# A helical minibinder against a Trm112 family protein

The starting design was a 91-residue minibinder that laid its first and third helices against a Trm112 family protein from Planctomycetota. Every structure and outcome here reflects a computational prediction of the interface, with nothing measured at the bench.

Target sequence: MTHRKTNPLQRVIDLELLQLLCCPVDRSPLHEAGPDLLNAINEAIQKNALYTLSGRPVQKQVHGVLVRRDNSVGYLIHDFIPALIGEEGVDLAPFERVSLS

Starting design: NNPGLSKSEKAEVKETVKKALKALNKTEKFAKKAAKKHGYEKEFKKLAKKADKIRKEIKNSKEASLRHIDILRDTINEMIKLLYFLKRLEQ

Computed backbone of the complex, before any changes:
Amino acid sequence: MTHRKTNPLQRVIDLELLQLLCCPVDRSPLHEAGPDLLNAINEAIQKNALYTLSGRPVQKQVHGVLVRRDNSVGYLIHDFIPALIGEEGVDLAPFERVSLS
Amino acid sequence: NNPGLSKSEKAEVKETVKKALKALNKTEKFAKKAAKKHGYEKEFKKLAKKADKIRKEIKNSKEASLRHIDILRDTINEMIKLLYFLKRLEQ
Repeated sequence: MTHRKTNPLQRVIDLELLQLLCCPVDRSPLHEAGPDLLNAINEAIQKNALYTLSGRPVQKQVHGVLVRRDNSVGYLIHDFIPALIGEEGVDLAPFERVSLS
Repeated sequence: NNPGLSKSEKAEVKETVKKALKALNKTEKFAKKAAKKHGYEKEFKKLAKKADKIRKEIKNSKEASLRHIDILRDTINEMIKLLYFLKRLEQ
């Protein structure tokens, strides 16, 4: 079992900041994916089955996903920094049957 | 006054501006550090000027407004975009 101390300096995204983030394309509100969706996305990454909207393969596990209100696009968080660029989004249609909470 | 807002709605706007200013301060600190590390101080200074402008506008305003929230949100999002760009340089 691995224990790590909380590292407050490693967190860019906190609750206050998350409430202010929006989609870089249409300015829609974002919310953080729940654990089921996060796990499904990381499984897809492990299987080399996830691509950005620009067609770039996603190769690194993510710490979180910011989900657009319409549930159609997600923005990946690597090392606690979200990729808030339209081309870096991922299509969430393959995950529509997963709980987004 | 914010036209068309109730007393309770005005209080919510004021609280949201407070929280957004905190988020701006935190984000700006991370963006400044990363920009300095990677030699992008000029890009950061443009965003820092936007942040200082909105801070001054809020300080000089009679009350917080929805427009203040929009500008704070936009400035924070721009700083996050800079952070993301700079983080990719470490790959």

On helix 1, Ala20, Ala23 and Phe30 rested against the target's Leu20, Leu17 and Val12, respectively, while Lys26 paired with target Asp14. On helix 3, Ile80, Leu83 and Tyr84 covered a hydrophobic target loop running from Ile81 to Ile85. Binder Arg73 hydrogen-bonded to the backbone of target Leu20, and binder Asp74, Lys87 and Arg88 formed salt bridges with the target's Arg27, Asp79 and Glu88.

Each candidate was made from, and compared with, the best design so far, called the baseline.

## The charged edges and helix 3

K22H+R88V gave a predicted loss. Binder Lys22 had only grazed target Glu16, while binder Arg88 had paired with target Glu88 despite the nearby positive charge of target Arg56. Valine cannot form that salt bridge, which may have mattered, but the candidate could not be placed reliably on the target.

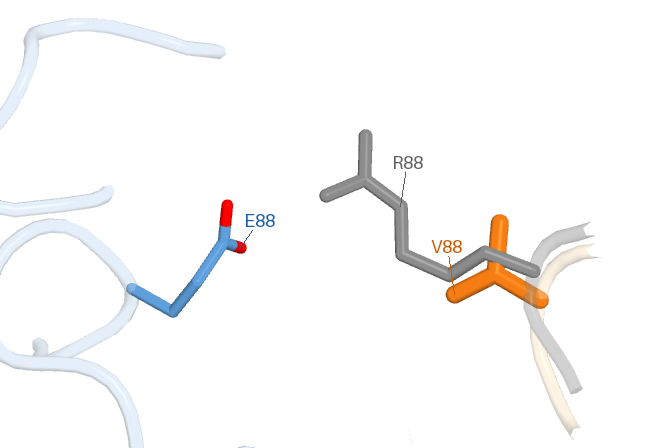
R88V overlaid on the earlier pose near target Glu88, with the old side chain gray, the new one orange and the target blue. In every panel, a dashed line is a polar contact in that particular model; the text follows the consensus of the predictions, so the two can differ.

I76Y+Y84M+Q91E was inferior by the score. Binder Tyr84 had lain against the target's Ile81, Ala83 and Ile85 and hydrogen-bonded to its Glu88, whereas binder Ile76 and Gln91 made only glancing contacts. No dependable pose emerged, though the missing ring and hydroxyl of Tyr84 offered a plausible cause.

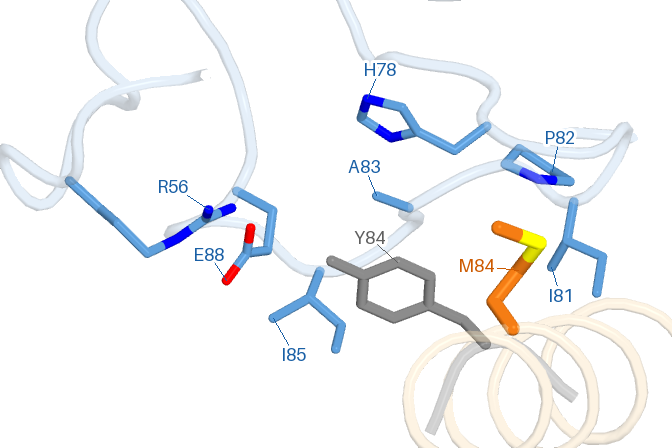
Y84M overlaid on the earlier pose among target Ile81, Ala83, Ile85 and Glu88.

With I76K+K81Y, the result was a predicted loss. Binder Ile76 had sat at the edge of the target's Leu17, Leu20 and Leu21, and binder Lys81 had brushed target Leu84. A charge beside three leucines may have been costly, but the new arrangement was too uncertain to confirm this.

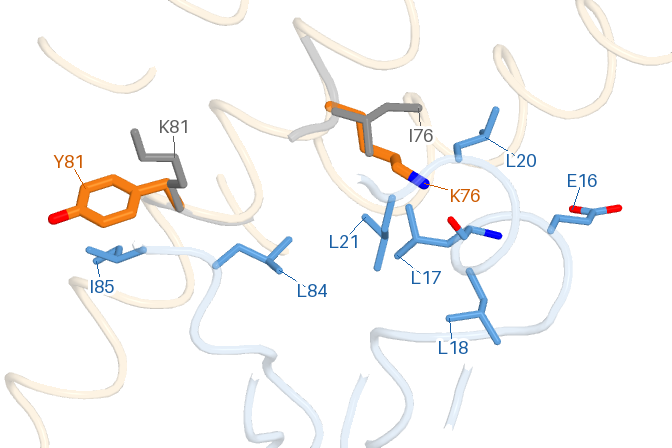
I76K+K81Y overlaid on the earlier pose, with target Leu17, Leu20, Leu21 and Leu84.

K19V+K26E proved inferior by the score. Binder Lys19 had been just within reach of target Glu16, and binder Lys26 had bridged to target Asp14. The pose became uncertain, perhaps because removing two positive charges and adding a negative one suited this acidic patch poorly.

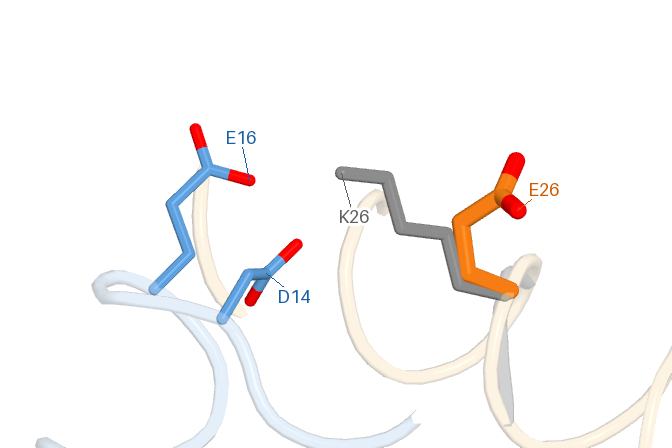
K26E overlaid on the earlier pose beside target Asp14 and Glu16.

K22R+T75I brought a predicted gain and became the baseline. Where lysine had hardly reached target Glu16, binder Arg22 formed a salt bridge, probably helped by its longer reach and broad guanidinium group. Binder position 75 made no lasting target contact before or after. Elsewhere, binder Asn77 gained contact with target Leu21 and a hydrogen bond to the backbone of target Cys22. Neither substitution was tested alone, so the credit belonged to the pair.

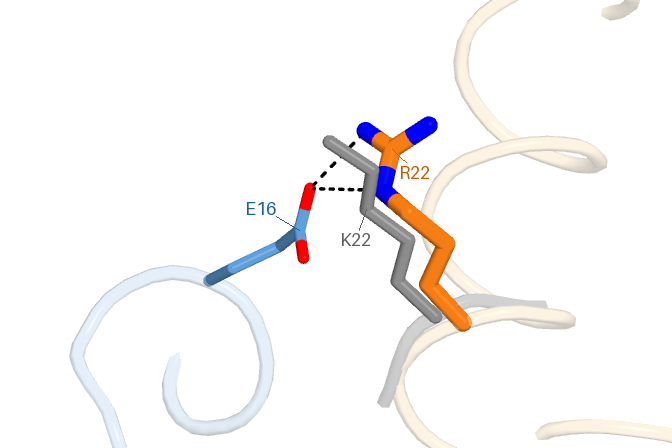
K22R beside target Glu16.

## The aromatic side chains and their neighbours

D70W+R88W produced a large predicted loss. Binder Asp70 had lightly touched target Arg27, and binder Arg88 had paired with target Glu88. Two bulky, neutral rings probably fitted these charged sites badly, and no trustworthy placement was found.

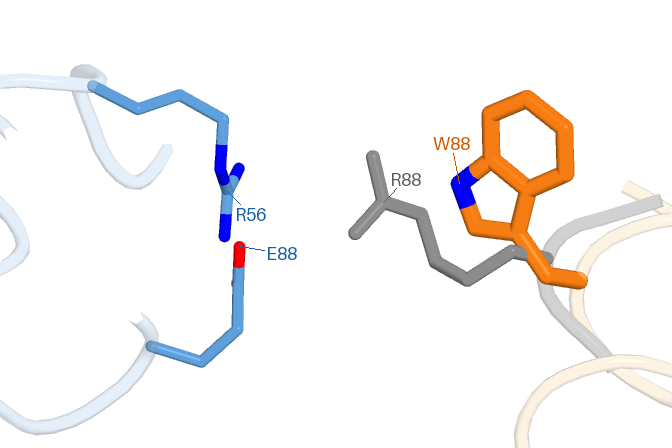
R88W with target Arg56 and Glu88.

F30I+I80S+Y84H was far inferior by the score. In the baseline, binder Phe30 met target Val12, binder Ile80 nestled against the target's Ile13, Pro82 and Leu84, and binder Tyr84 covered the hydrophobic loop. The candidate had no reliable pose. Serine and histidine would be expected to bury less of that nonpolar surface.

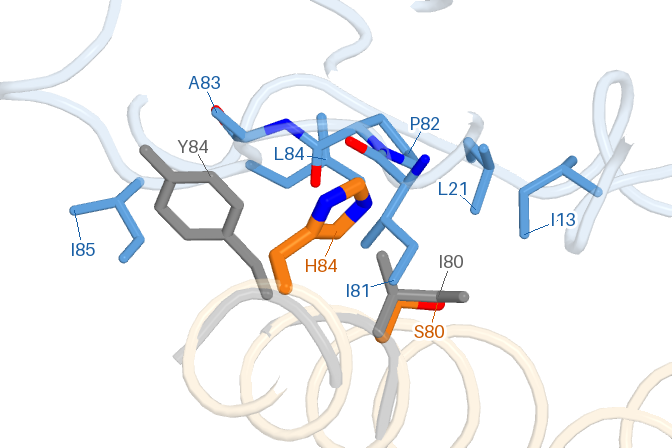
I80S+Y84H overlaid on the earlier pose, with target Ile13, Pro82, Ala83, Leu84 and Ile85.

A predicted loss followed F30H+K81H. Binder His30 gave up phenylalanine's contact with target Val12, and binder His81 leaned on target Ile85, where lysine had met target Leu84. Binder Asn77 also lost its hold on target Leu21 and Cys22, and binder Tyr84 stopped packing against target Glu88, so the cost may have been partly indirect.

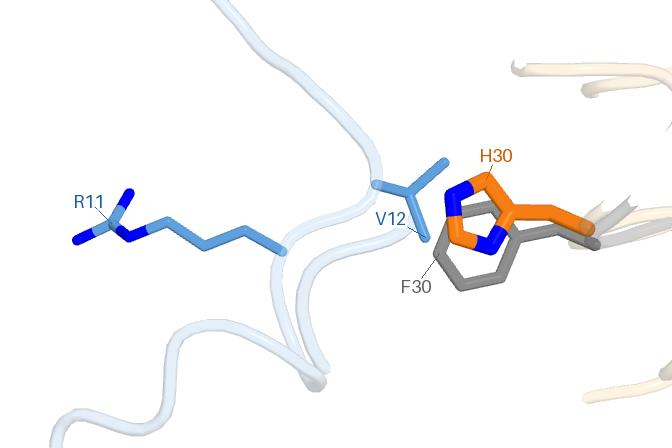
F30H near target Arg11 and Val12.

F30L+Y84I led to a large predicted loss. Both binder positions stayed hydrophobic, but the rings that had met target Val12 and the loop were gone, as was the hydroxyl that had bonded to target Glu88. The placement was uncertain, and hydrophobic character alone seemed insufficient at one or both sites.

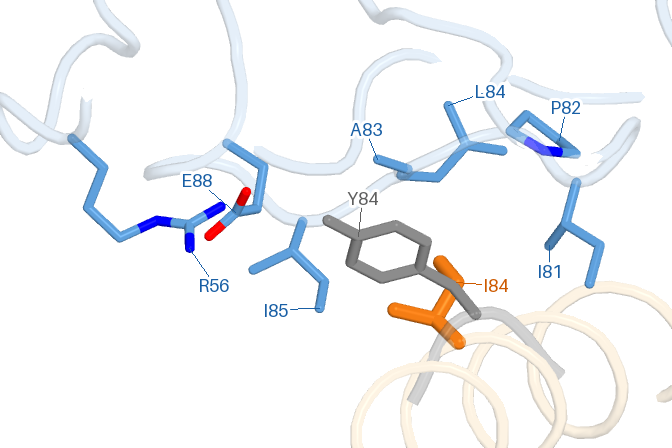
Y84I among target Ile81, Ala83, Ile85 and Glu88.

## Around the target's leucine-rich helix

A23Q+F30Q was far superior by the score, and both substitutions were carried forward. Binder Ala23 had touched only target Leu17. Gln23 lay against the target's Glu16, Leu17 and Leu20 and hydrogen-bonded to its Asp14 and Glu16. Glutamine seemed well matched to this mixed surface, since its methylene groups can rest on leucines while its amide donates hydrogen bonds to carboxylates.

Binder Gln30 made no lasting contact, and the bridge from binder Lys26 to target Asp14 disappeared. Neither that bridge nor the old contact with target Val12 was therefore essential here. The new contacts pointed toward Gln23, although its contribution was not isolated.

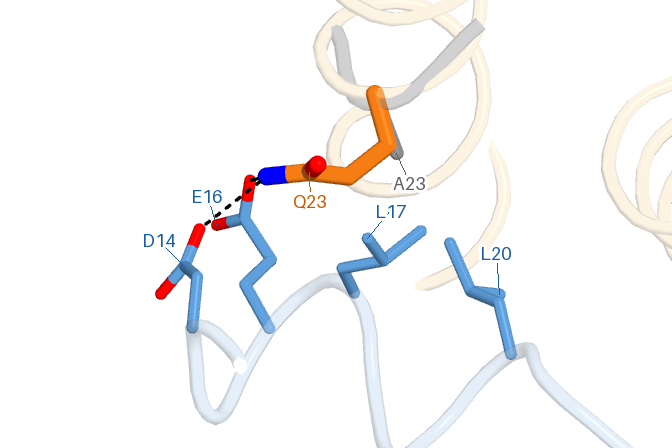
A23Q with target Asp14, Glu16, Leu17 and Leu20.

T27I+I76L+Y84F came out as a predicted loss. Binder position 27 still only skimmed target Leu17, and binder Leu76 settled against target Leu20. Binder Phe84 kept most of tyrosine's packing but lost target Ile81 and the hydrogen bond to target Glu88. Binder Asn77 also let go of target Leu21 and the backbones of Leu20 and Cys22. The lost hydrogen bonds may have outweighed the added packing.

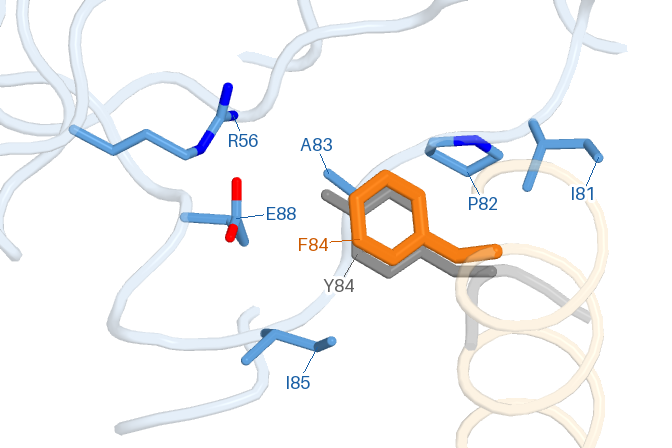
Y84F among target Ile81, Ala83, Ile85 and Glu88.

By the score, Q23H+R73L was far inferior. It removed both the amide of binder Gln23 and the hydrogen bond from binder Arg73 to the backbone of target Leu20, leaving no credible pose. A leucine side chain cannot donate that bond, and a rigid histidine ring may not reach both of glutamine's acidic partners.

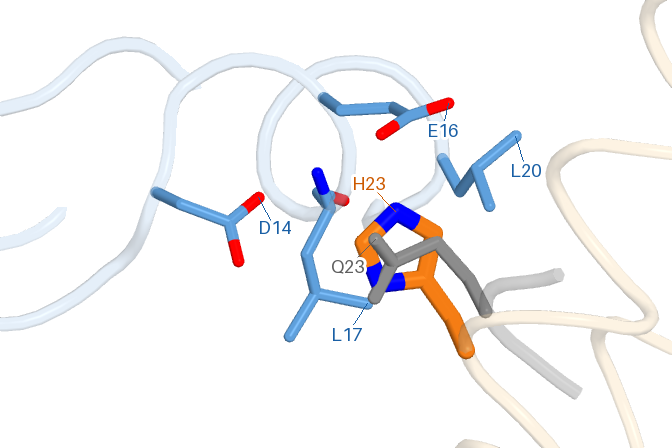
Q23H with target Asp14, Glu16, Leu17 and Leu20.

R22L+I76M resulted in a large predicted loss. Leucine could not keep the salt bridge from binder Arg22 to target Glu16, while methionine replaced binder Ile76 at the fringe of the target's leucines. The missing charge was a reasonable suspect, but the pose was unresolved and the two effects could not be separated.

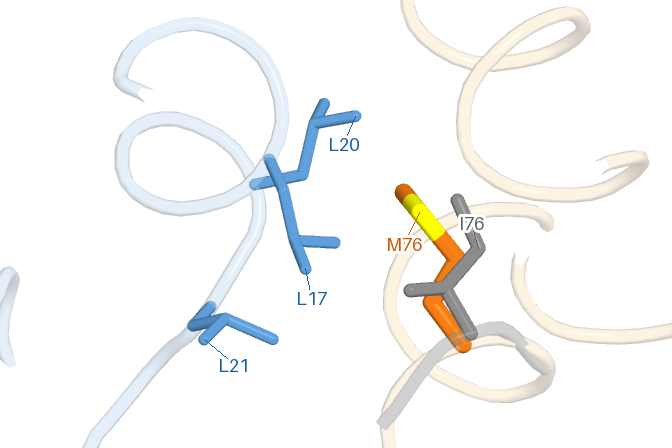
I76M overlaid on the earlier pose near target Leu17, Leu20 and Leu21.

## The centre of the interface and its flanks

A34L+N77H+F85L yielded a predicted gain and became the baseline. Binder His77 kept asparagine's contact with target Leu21 and its hydrogen bond to the Cys22 backbone, trading the bond to target Leu20 for packing against Cys22. Binder Leu85 reached target Ile85, where phenylalanine had made no stable contact, and binder position 34 stayed out of the interface.

Binder Ile80 also exchanged target Leu84 for Leu21, and binder Gln91 came to rest on target Lys60. Closer packing along helix 3 may explain the gain, though no single substitution could claim it.

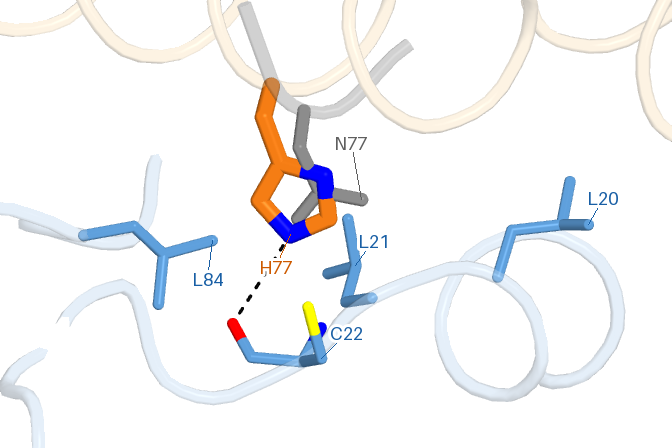
N77H with target Leu20, Leu21, Cys22 and Leu84.

Q23S+H77N+L83S was inferior by the score. Binder Ser23, apparently too short, lost glutamine's hydrogen bonds and scarcely reached the target helix. Binder Asn77 regained the backbone bond to target Leu20 but lacked histidine's packing against target Cys22, and binder Ser83 still met target Ile81. New contacts from binder Thr27, Gln30 and Ile80 evidently did not compensate.

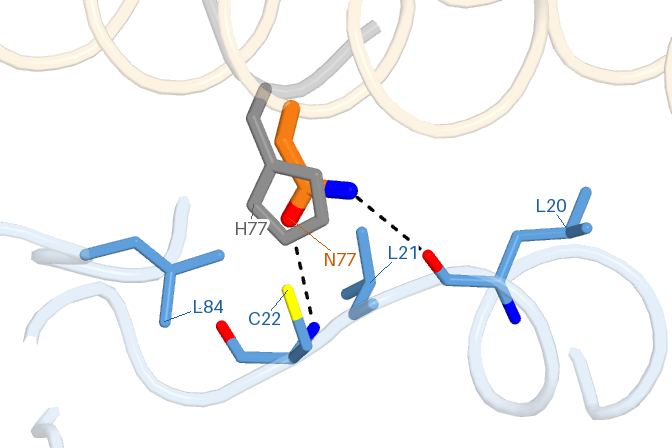
H77N with target Leu20, Leu21, Cys22 and Leu84.

For I80M+Y84K+L85M, the predicted loss was large. Binder Ile80 had fitted among the target's Leu17, Leu21 and Pro82, while binder Tyr84 and Leu85 shared target Ile85. No reliable pose remained. Three flexible side chains, one of them charged, probably matched this nonpolar surface less well.

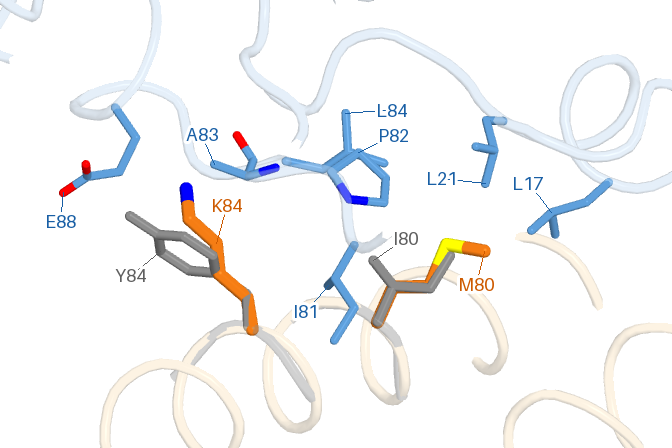
I80M+Y84K overlaid on the earlier pose, with target Leu17, Leu21, Pro82, Ala83 and Glu88.

Q23E+I76H+L85T was far inferior by the score. At binder position 23, glutamate replaced a hydrogen-bond donor with a negative charge beside target Asp14 and Glu16, making repulsion likely. The other substitutions put polar groups near the target's leucines and Ile85. These remained inferences, as the candidate could not be positioned with confidence.

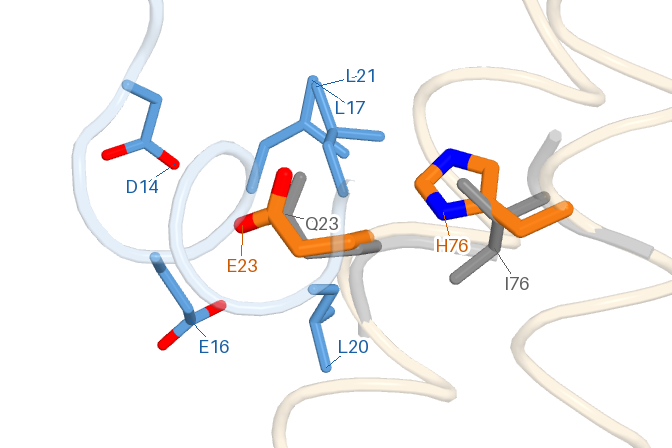
Q23E+I76H overlaid on the earlier pose, with target Asp14, Glu16, Leu17, Leu20 and Leu21.

R22K+Y84I gave a large predicted loss. Binder Lys22 did not keep arginine's salt bridge to target Glu16. Binder Lys19 took up that partner, but binder Gln23 lost its hydrogen bonds to target Asp14 and Glu16. Binder Ile84 still touched target Ala83 and Ile85 but no longer engaged target Glu88. Polar contacts thus appeared to suffer on both helices, even though the binder's charge was unchanged.

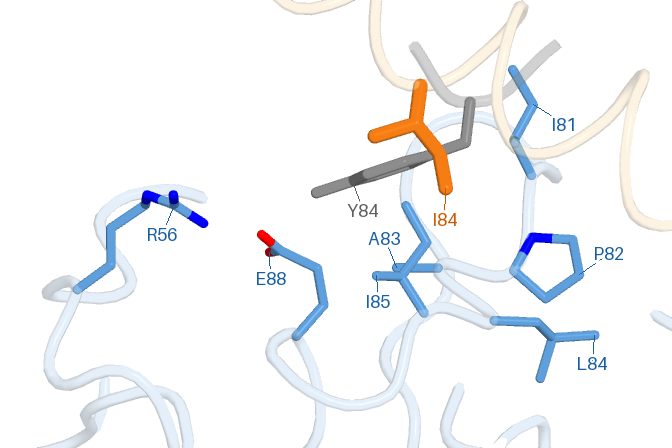
Y84I among target Ala83, Ile85 and Glu88.

## The whole interface

The best design combined K22R+T75I, A23Q+F30Q and A34L+N77H+F85L. It was far superior to the start by the score, and its interface was predicted with confidence.

Final design: NNPGLSKSEKAEVKETVKKALRQLNKTEKQAKKLAKKHGYEKEFKKLAKKADKIRKEIKNSKEASLRHIDILRDIIHEMIKLLYLLKRLEQ

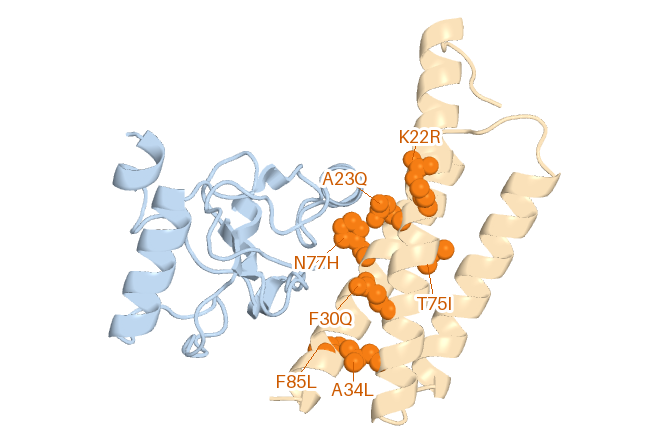
The final complex, with the target pale blue, the binder pale orange and the side chains that differ from the start as orange spheres.

On binder helix 1, the predictions favored long hydrogen-bond donors facing the target's Asp14 and Glu16: arginine at 22 for a salt bridge, and glutamine at 23 to reach both acids while covering the neighbouring leucines. Binder position 30 did not need a ring once Gln23 was present.

On binder helix 3, they favored Arg73 and His77 for bonding to the target backbone, and hydrophobic Ile80, Leu83 and Leu85 against the target's leucines and loop. Binder Tyr84 supplied a ring for that loop and a hydroxyl for target Glu88, while binder Asp74 and Arg88 complemented the flanking charges.

The predictions disfavored acidic side chains facing the target's acidic patch, polar or charged replacements in the hydrophobic centre, and removal of binder Arg22 or Arg88. Every candidate that replaced binder Tyr84 or Ile76 also lost ground, although the sparse contacts of Ile76 did not explain why. Because substitutions always came in groups, these preferences were best supported as combinations.